Q: How does a small protein grip a site that combines exposed strand backbone, greasy patches and a positively charged loop? The target is a bacterial acyl-CoA thioesterase, and the design is a 66-residue minibinder.

Target: MKYYKISHLVKSEDLNHHGTLFAGRSAEWLVEAAFVAAASQHGRPQDVLCVNIHGFTFTKPVQKGDIITFYSRVAKVGTTSITVYVKVMSEIHGTTHVDGYLTFVCVEPDTKRKRPHGIVMDETTDEEEIQIRQRAETLSH

Starting binder: MTLVERAAERFERILENIADSATLDFNYDFDDDDEDMTAEDLIEDALRQGRPNVAALIAYNLLRFN

Structure prediction before any mutation:
Amino acid sequence: MKYYKISHLVKSEDLNHHGTLFAGRSAEWLVEAAFVAAASQHGRPQDVLCVNIHGFTFTKPVQKGDIITFYSRVAKVGTTSITVYVKVMSEIHGTTHVDGYLTFVCVEPDTKRKRPHGIVMDETTDEEEIQIRQRAETLSH
Amino acid sequence: MTLVERAAERFERILENIADSATLDFNYDFDDDDEDMTAEDLIEDALRQGRPNVAALIAYNLLRFN
């Protein structure tokens, strides 16, 4: 599946009282990044709704002035669900901070009733993508 | 205030109070094949499962993008 990319500069307004990236801001950015992948593959951004965040642990604080990039791709599809893999990297340090999964459901725009999305996973021979998809299959909803 | 609005405000408070280096984990069980549920039904179902943080997540996203 296609990778999508969003980058953020970590600014003074993004910091907690310890002077590192506020966890609430990270959560907002994670959902946004995963939404871009789900919504772009579905083609109707107003039809997707985040329902799960499958455990993201930042083991290293993110500092003011860092540039972090969120790489996202659809890793699994159910009938109404879309599971997105996100990898978070520092552009300044060239390191991976965290990776994990989020799950969306597709809904009708008016009724907000769950609906099948019709997205089909493509075929891949890339070993990293195969592992990403296999991990996605082990997640509970 | 509506159920959805109250739940969305809860999510904002959760974000404000998350400890540094905490795990972001908002999970509950739902039936992927159940096409009869609305977004509000999903919020109520998360609450019935004892997962108010997930209900808050769903409500917050519903208001922000819809």
């Amino acid at each position: 599946m296609k990778y999508y990319k969003i980058s953020h500069l970590v600014k003074s307004e993004d910091l907690n009282h310890h002077g590192t990236l506020f966890a609430g801001r990270s959560a907002e950015w994670l959902v946004e990044a995963a939404f871009v992948a789900a919504a772009s593959q579905h083609g109707r951004p107003q039809d997707v709704l985040c329902v799960n965040i499958h455990g993201f642990t930042f083991t290293k604080p993110v500092q003011k002035g860092d540039i972090i990039t969120f790489y996202s791709r659809v890793a699994k599809v159910g009938t109404t669900s879309i599971t997105v893999y996100v990898k978070v990297m520092s552009e300044i340090h060239g390191t991976t901070h965290v990776d994990g999964y989020l799950t969306f459901v597709c809904v009708e725009p008016d009724t907000k009733r769950k609906r099948p999305h019709g997205i089909v996973m493509d075929e891949t021979t890339d070993e990293e993508e195969i592992q990403i998809r296999q991990r996605a299959e082990t997640l509970s909803h | 205030m509506t159920l959805v609005e109250r739940a969305a405000e809860r999510f904002e408070r959760i974000l404000e109070n998350i400890a540094d280096s905490a795990t972001l984990d908002f999970n509950y069980d739902f039936d992927d094949d159940d096409e009869d549920m609305t977004a509000e039904d999903l919020i109520e179902d998360a609450l019935r499962q004892g997962r108010p943080n997930v209900a808050a997540l769903i409500a917050y996203n519903l208001l922000r993008f819809n």

A: It has to replace the water around polar groups with hydrogen bonds while covering nonpolar surface. Nothing here is measured in a lab: the structures and each mutation's effect are computed predictions. Every mutant is compared with the baseline, the best design so far.

Q: Binder Phe26, on the strand, packs against target Ile53 and pairs with its backbone. What would you anticipate from Phe26→Tyr?

A: Essentially no predicted change. Tyrosine keeps both contacts, so its hydroxyl seems to add little.

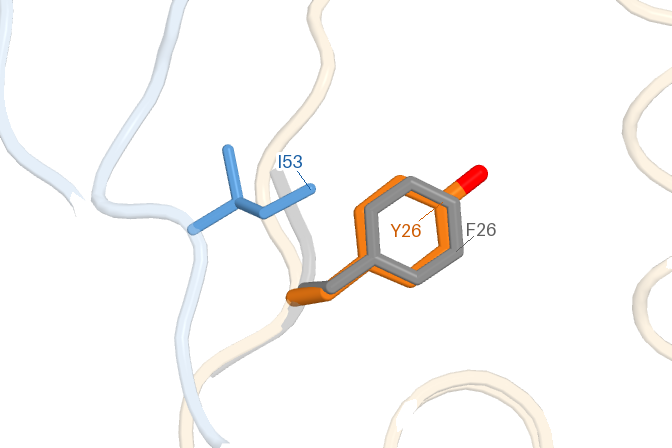
Phe26→Tyr beside target Ile53, with the old side chain gray, the new one orange and target residues blue. Dashes in these pictures mark polar contacts in a single prediction; the text goes by what most predictions agree on, which may be fewer bonds.

Q: In the binder's loop, Asp34 makes a backbone hydrogen bond to target Lys114. Is Asp34→Leu a better or worse mutant to order?

A: Neither; predicted binding is about the same. Leucine trades that bond for packing on target Arg115 and Pro116, perhaps an even exchange.

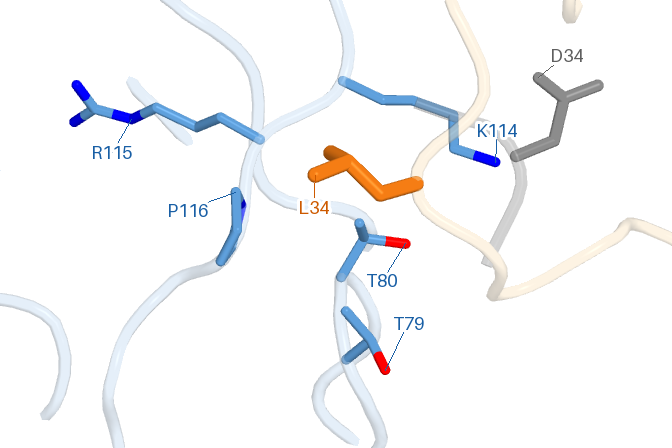
Asp34→Leu with target Thr79, Thr80, Lys114, Arg115 and Pro116.

Q: Ala39, in the binder's second helix, pairs backbones with target Lys112. Would Ala39→Asp together with Asp34→Tyr hurt the grip?

A: No, it is expected to hold steady. Both backbone bonds survive, which may explain the tolerance. Asp39 also rests against target Lys112, while binder Leu62 loses that contact.

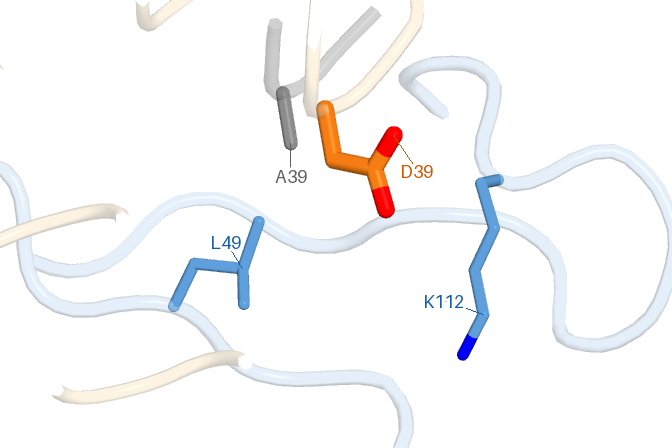
Ala39→Asp with target Leu49 and Lys112.

Q: The backbone of binder loop residue Asp31 also bonds to target Lys114. Is Asp31→Thr enhancing, neutral or detrimental?

A: Neutral, as modelled. The bond persists, presumably because it doesn't need aspartate's side chain.

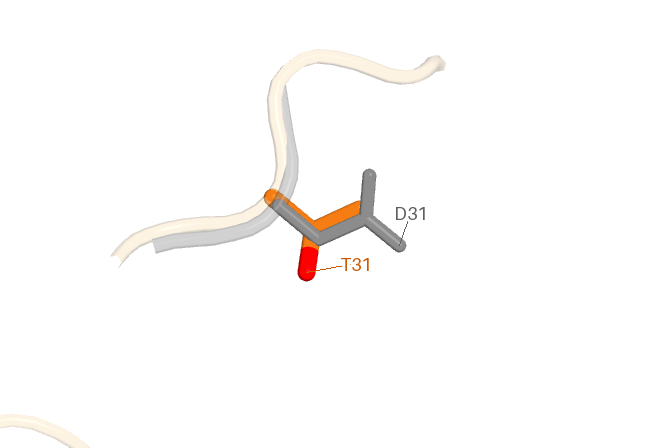
Asp31→Thr in the binder.

Q: Phe65, in the binder's third helix, touches target Phe35. If the baseline acquires Phe65→Leu, plus Phe26→Ile beside target Ile53, which way does binding move?

A: Upward, in the prediction, and this becomes the baseline. Ile26 keeps its contacts, while Leu65 reaches target Pro45 and Gln46 as well as Phe35. The smaller hydrophobic side chains may fit more snugly, but neither can be credited alone.

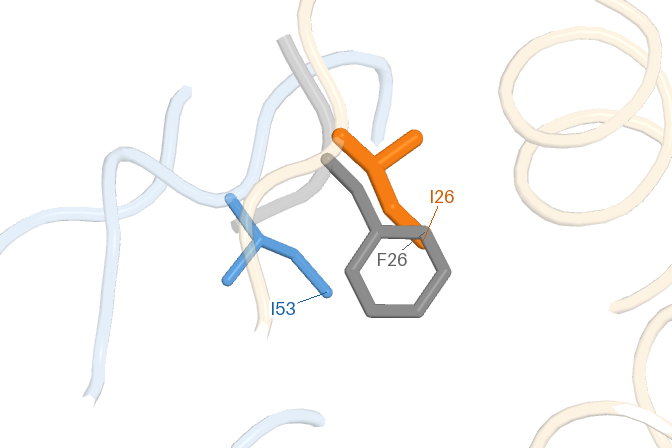
Phe26→Ile beside target Ile53.

Q: Binder loop residue Asp20 bonds to target Asn16. On the strand, Leu24 touches target Ala27 and Ile53 and pairs with Gly55 and Phe56. Would Asp20→Thr with Leu24→Gly be an upgrade?

A: No, a large predicted downgrade, with no reliable binding pose to inspect. Glycine plausibly removes packing and loosens the strand, though losing Asp20 could also matter.

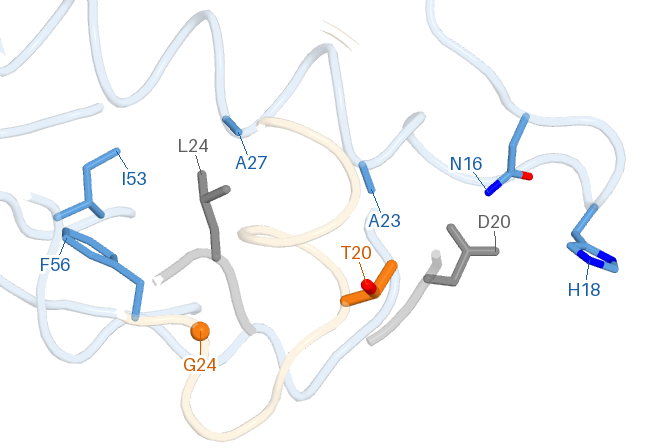
Leu24→Gly and Asp20→Thr with target Asn16, His18, Ala23, Ala27, Ile53 and Phe56.

Q: Binder strand residue Asn27 hydrogen-bonds to target Asn52 and His54. What do you expect of Asn27→Asp?

A: A decline in predicted binding. Only the His54 bond remains, possibly because aspartate lacks the amide's hydrogen-bond donor.

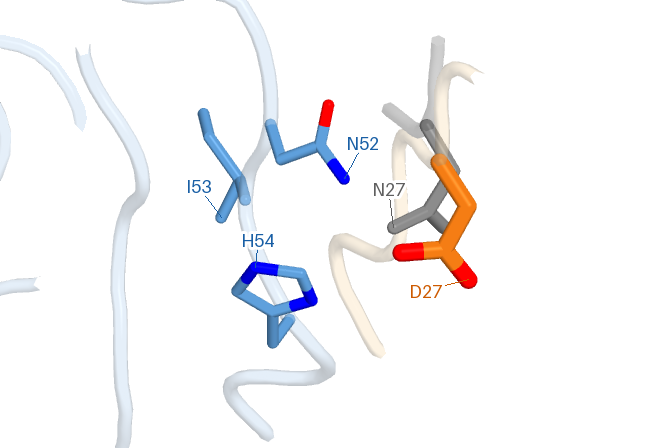
Asn27→Asp with target Asn52, Ile53 and His54.

Q: Met37, in the binder's loop, pairs backbones with target Lys114. If I order Met37→Glu, should it bind better or worse?

A: Far worse, by prediction. Glutamate gains a salt bridge to Lys114, but binder Leu15, Ile26 and Asn27 lose contacts. Methionine may help hold the binder in shape.

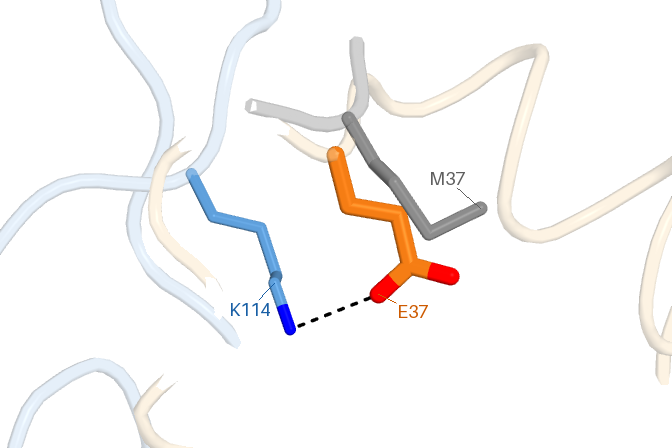
Met37→Glu beside target Lys114.

Q: Next door, the backbone of binder Asp36 bonds to target Arg113. Would Asp36→Ser weaken the hold?

A: No, it is predicted to improve it, and serine joins the baseline. That bond stays, and binder Asp32 gains a backbone bond to target Lys114. The loop may settle differently, though the contacts explain little.

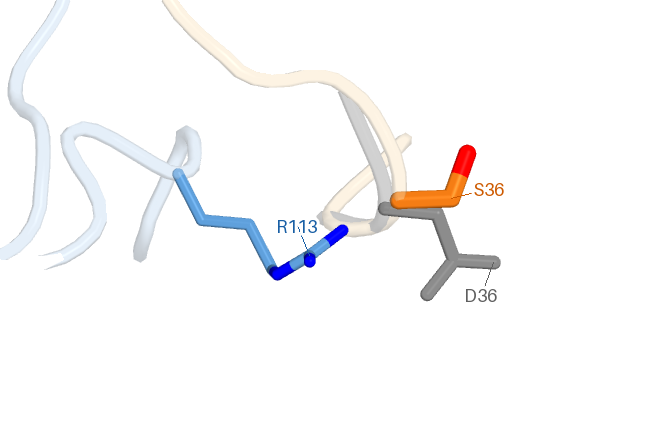
Asp36→Ser beside target Arg113.

Q: On the binder's strand, Asp25 bonds to target Gly55's backbone, while Tyr28 touches target Val51 and bonds to Asn52. How would you classify Asp25→Ser with Tyr28→Ala?

A: Detrimental to computed affinity. Ala28 keeps both contacts, but Ser25 only grazes the target. The lost Gly55 bond is a plausible cause, although the two effects can't be separated.

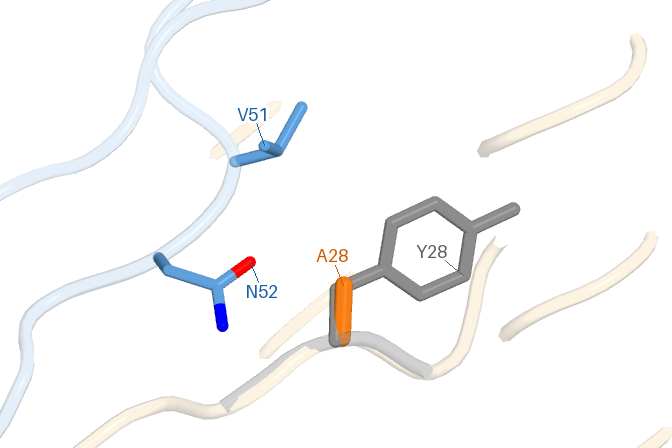
Tyr28→Ala with target Val51 and Asn52.

Q: Binder strand residue Ala22 just brushes target Phe56, Thr57 and Phe58. Where would Ala22→Leu move binding?

A: Sharply downward, as modelled, despite a new backbone bond with Phe58. Binder Asp32 and Asn66 lose hydrogen bonds, so the extra bulk may shift how the binder sits.

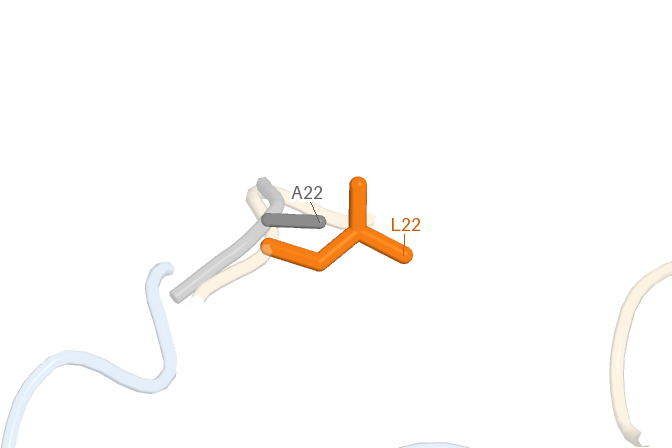
Ala22→Leu in the binder.

Q: Suppose binder Asp31, with its backbone bond to target Lys114, takes the mutation Asp31→Gly. Is that an upgrade?

A: No, a large predicted downgrade. That bond holds, but binder Asp32 and Glu35 lose theirs to target Lys114 and Arg115. Since threonine is tolerated, glycine's flexibility is the likely trouble.

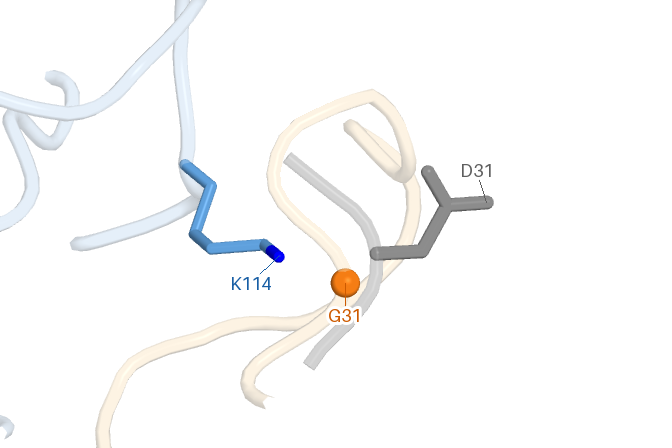
Asp31→Gly beside target Lys114.

Q: What would you anticipate from Met37→Arg, where the binder pairs with target Lys114?

A: A predicted decline. The pairing survives, but other loop bonds go. With either charge faring poorly, this position seems to prefer a nonpolar side chain.

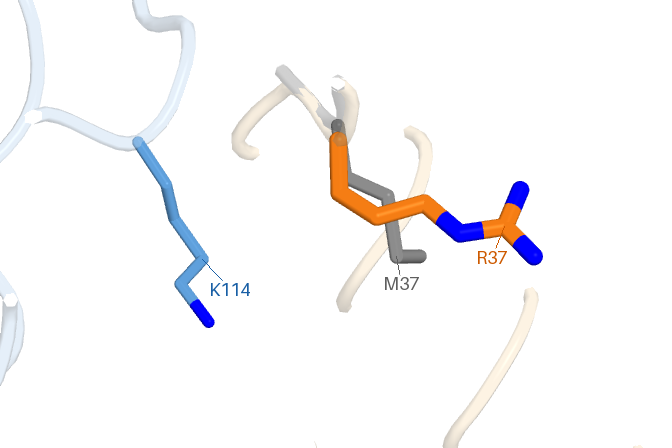
Met37→Arg beside target Lys114.

Q: Asn61, in the binder's third helix, lies against target Cys50. Would Asn61→Thr be a better or worse one to order?

A: Far better, by prediction, and it is carried forward. Threonine keeps the packing and hydrogen-bonds to Cys50's backbone, while binder Ile58 regains contact with target Leu49. A compact side chain with both hydroxyl and methyl probably suits backbone bordered by greasy residues.

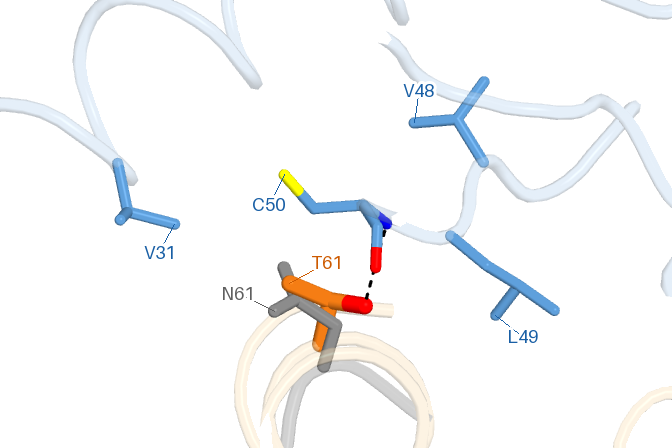
Asn61→Thr with target Val31, Val48, Leu49 and Cys50.

Q: Leu15, in the binder's first helix, rests on target Ala27 and Glu28. Would Leu15→Val hurt the grip?

A: Yes, modelled binding weakens greatly. Valine touches target Gly24 and Glu28 but loses Ala27, suggesting it is too short to fill the space.

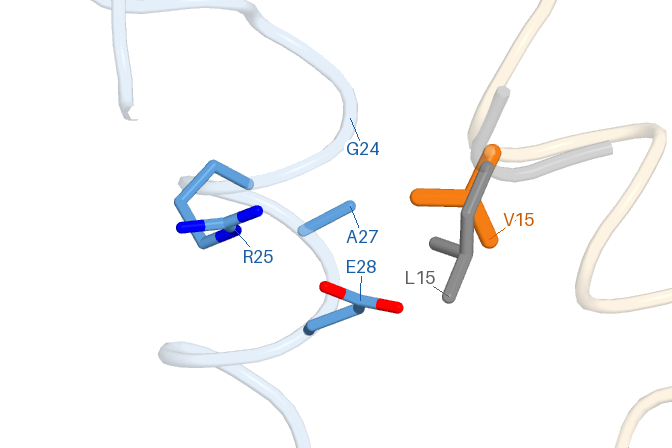
Leu15→Val with target Gly24, Arg25, Ala27 and Glu28.

Q: Binder Asp31 and Asp34 both make backbone bonds to target Lys114. How would you classify Asp31→Asn with Asp34→Glu?

A: Neutral for predicted affinity. Both bonds remain, and Glu34 adds a salt bridge to Lys114. Binder Leu42 loses its packing on that lysine, perhaps offsetting the gain.

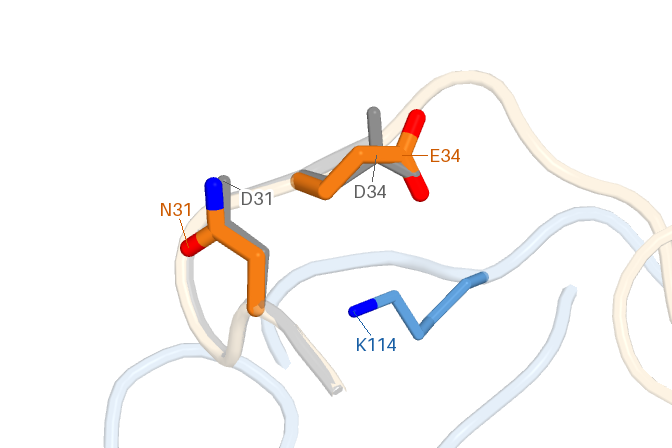
Asp34→Glu and Asp31→Asn beside target Lys114.

Q: Binder loop residue Glu35 leans on target Pro116. Which way would Glu35→Leu take binding?

A: Probably nowhere; the prediction stays flat. Leucine touches target Arg115 and Pro116, so the charge appears dispensable.

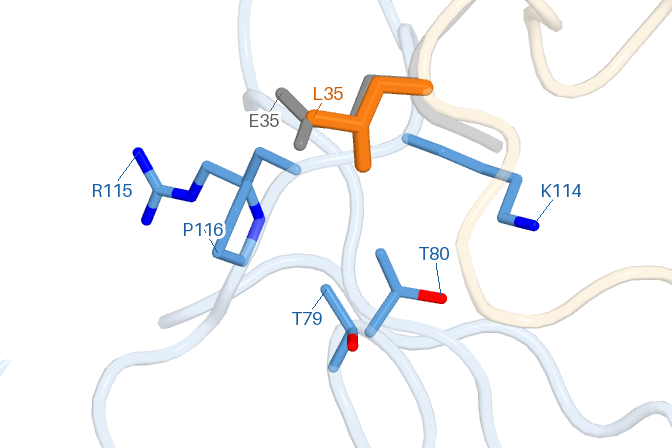
Glu35→Leu with target Thr79, Thr80, Lys114, Arg115 and Pro116.

Q: Would Ala22→Thr, where the binder skims target Phe56 through Phe58, be an upgrade?

A: No, more of a wash in the prediction. Contact stays marginal, and threonine is apparently small enough to fit where leucine causes trouble.

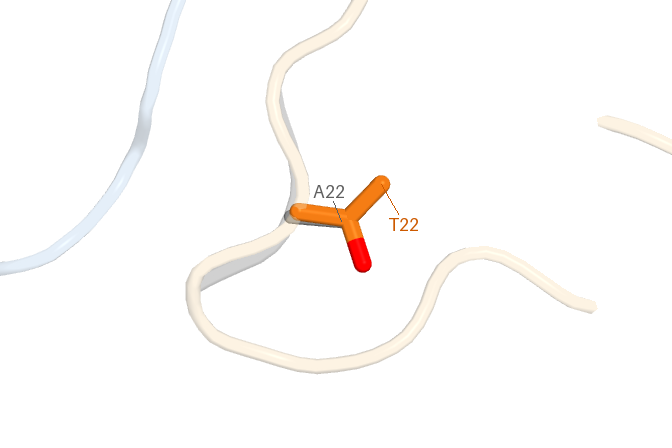
Ala22→Thr in the binder.

Q: Binder Ile26 packs against target Ile53 and pairs with its backbone. What do you expect from Ile26→Ser?

A: A steep predicted decline. Serine keeps the pairing and adds hydrogen bonds to target Asn52 and Ile53, but loses the packing. Phenylalanine, tyrosine and isoleucine all cover Ile53, which seems to matter more.

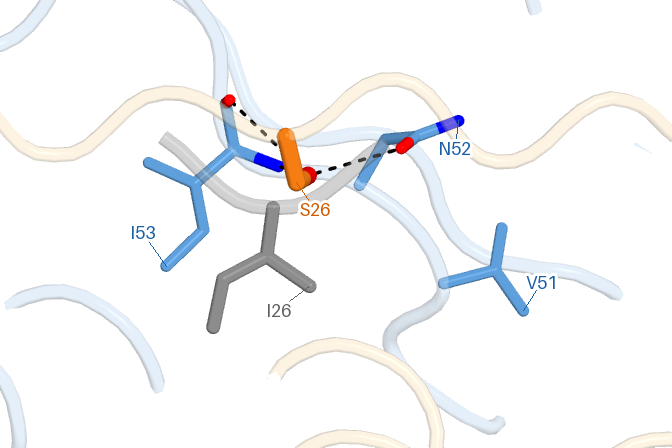
Ile26→Ser with target Val51, Asn52 and Ile53.

Q: Which design ranks highest overall?

A: The one carrying Phe26→Ile, Asp36→Ser, Asn61→Thr and Phe65→Leu. It is predicted to bind far better than the start, with a confidently modelled interface.

Its sequence: MTLVERAAERFERILENIADSATLDINYDFDDDDESMTAEDLIEDALRQGRPNVAALIAYTLLRLN

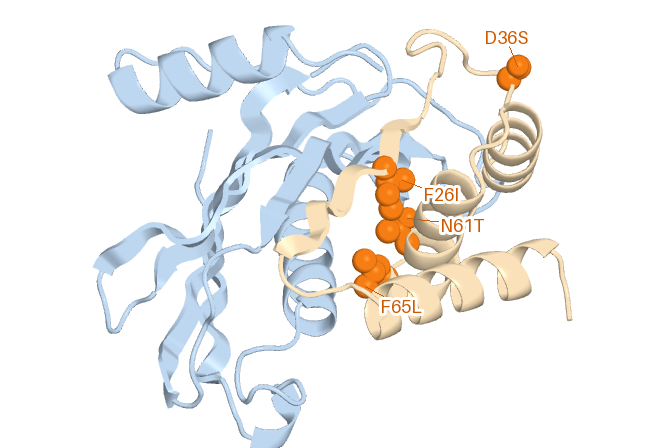
The final complex, with the target pale blue, the binder pale orange and side chains that differ from the start as orange spheres.

Q: So what does this target want from a binder?

A: The predictions favor a strand that pairs with target Ile53, Gly55 and Phe56, with hydrophobic side chains at binder positions 24 and 26 covering Ile53, and asparagine at 27. On the binder's helices, they favor leucine at 15 against target Ala27 and threonine at 61 bonding to target Cys50's backbone. Leucine at 65, against target Phe35, is supported only in company with binder Ile26.

The binder's loop holds target Lys112 through Lys114 largely by backbone bonds, while its Asp32, never varied, bonds to target Thr79 through Ser81. Serine at 36 and methionine at 37 are favored, whereas 34 and 35 tolerate varied side chains.

The predictions argue against glycine at binder position 31, charge at 27 or 37, leucine's bulk at 22, a shorter side chain at 15 and serine at 26. Trimming 24, 25 or 28 is suspect too, though seen only in paired mutations. Neither mutant with a new glutamate salt bridge to target Lys114 improves, so preserving packing and loop shape looks more useful than matching charges.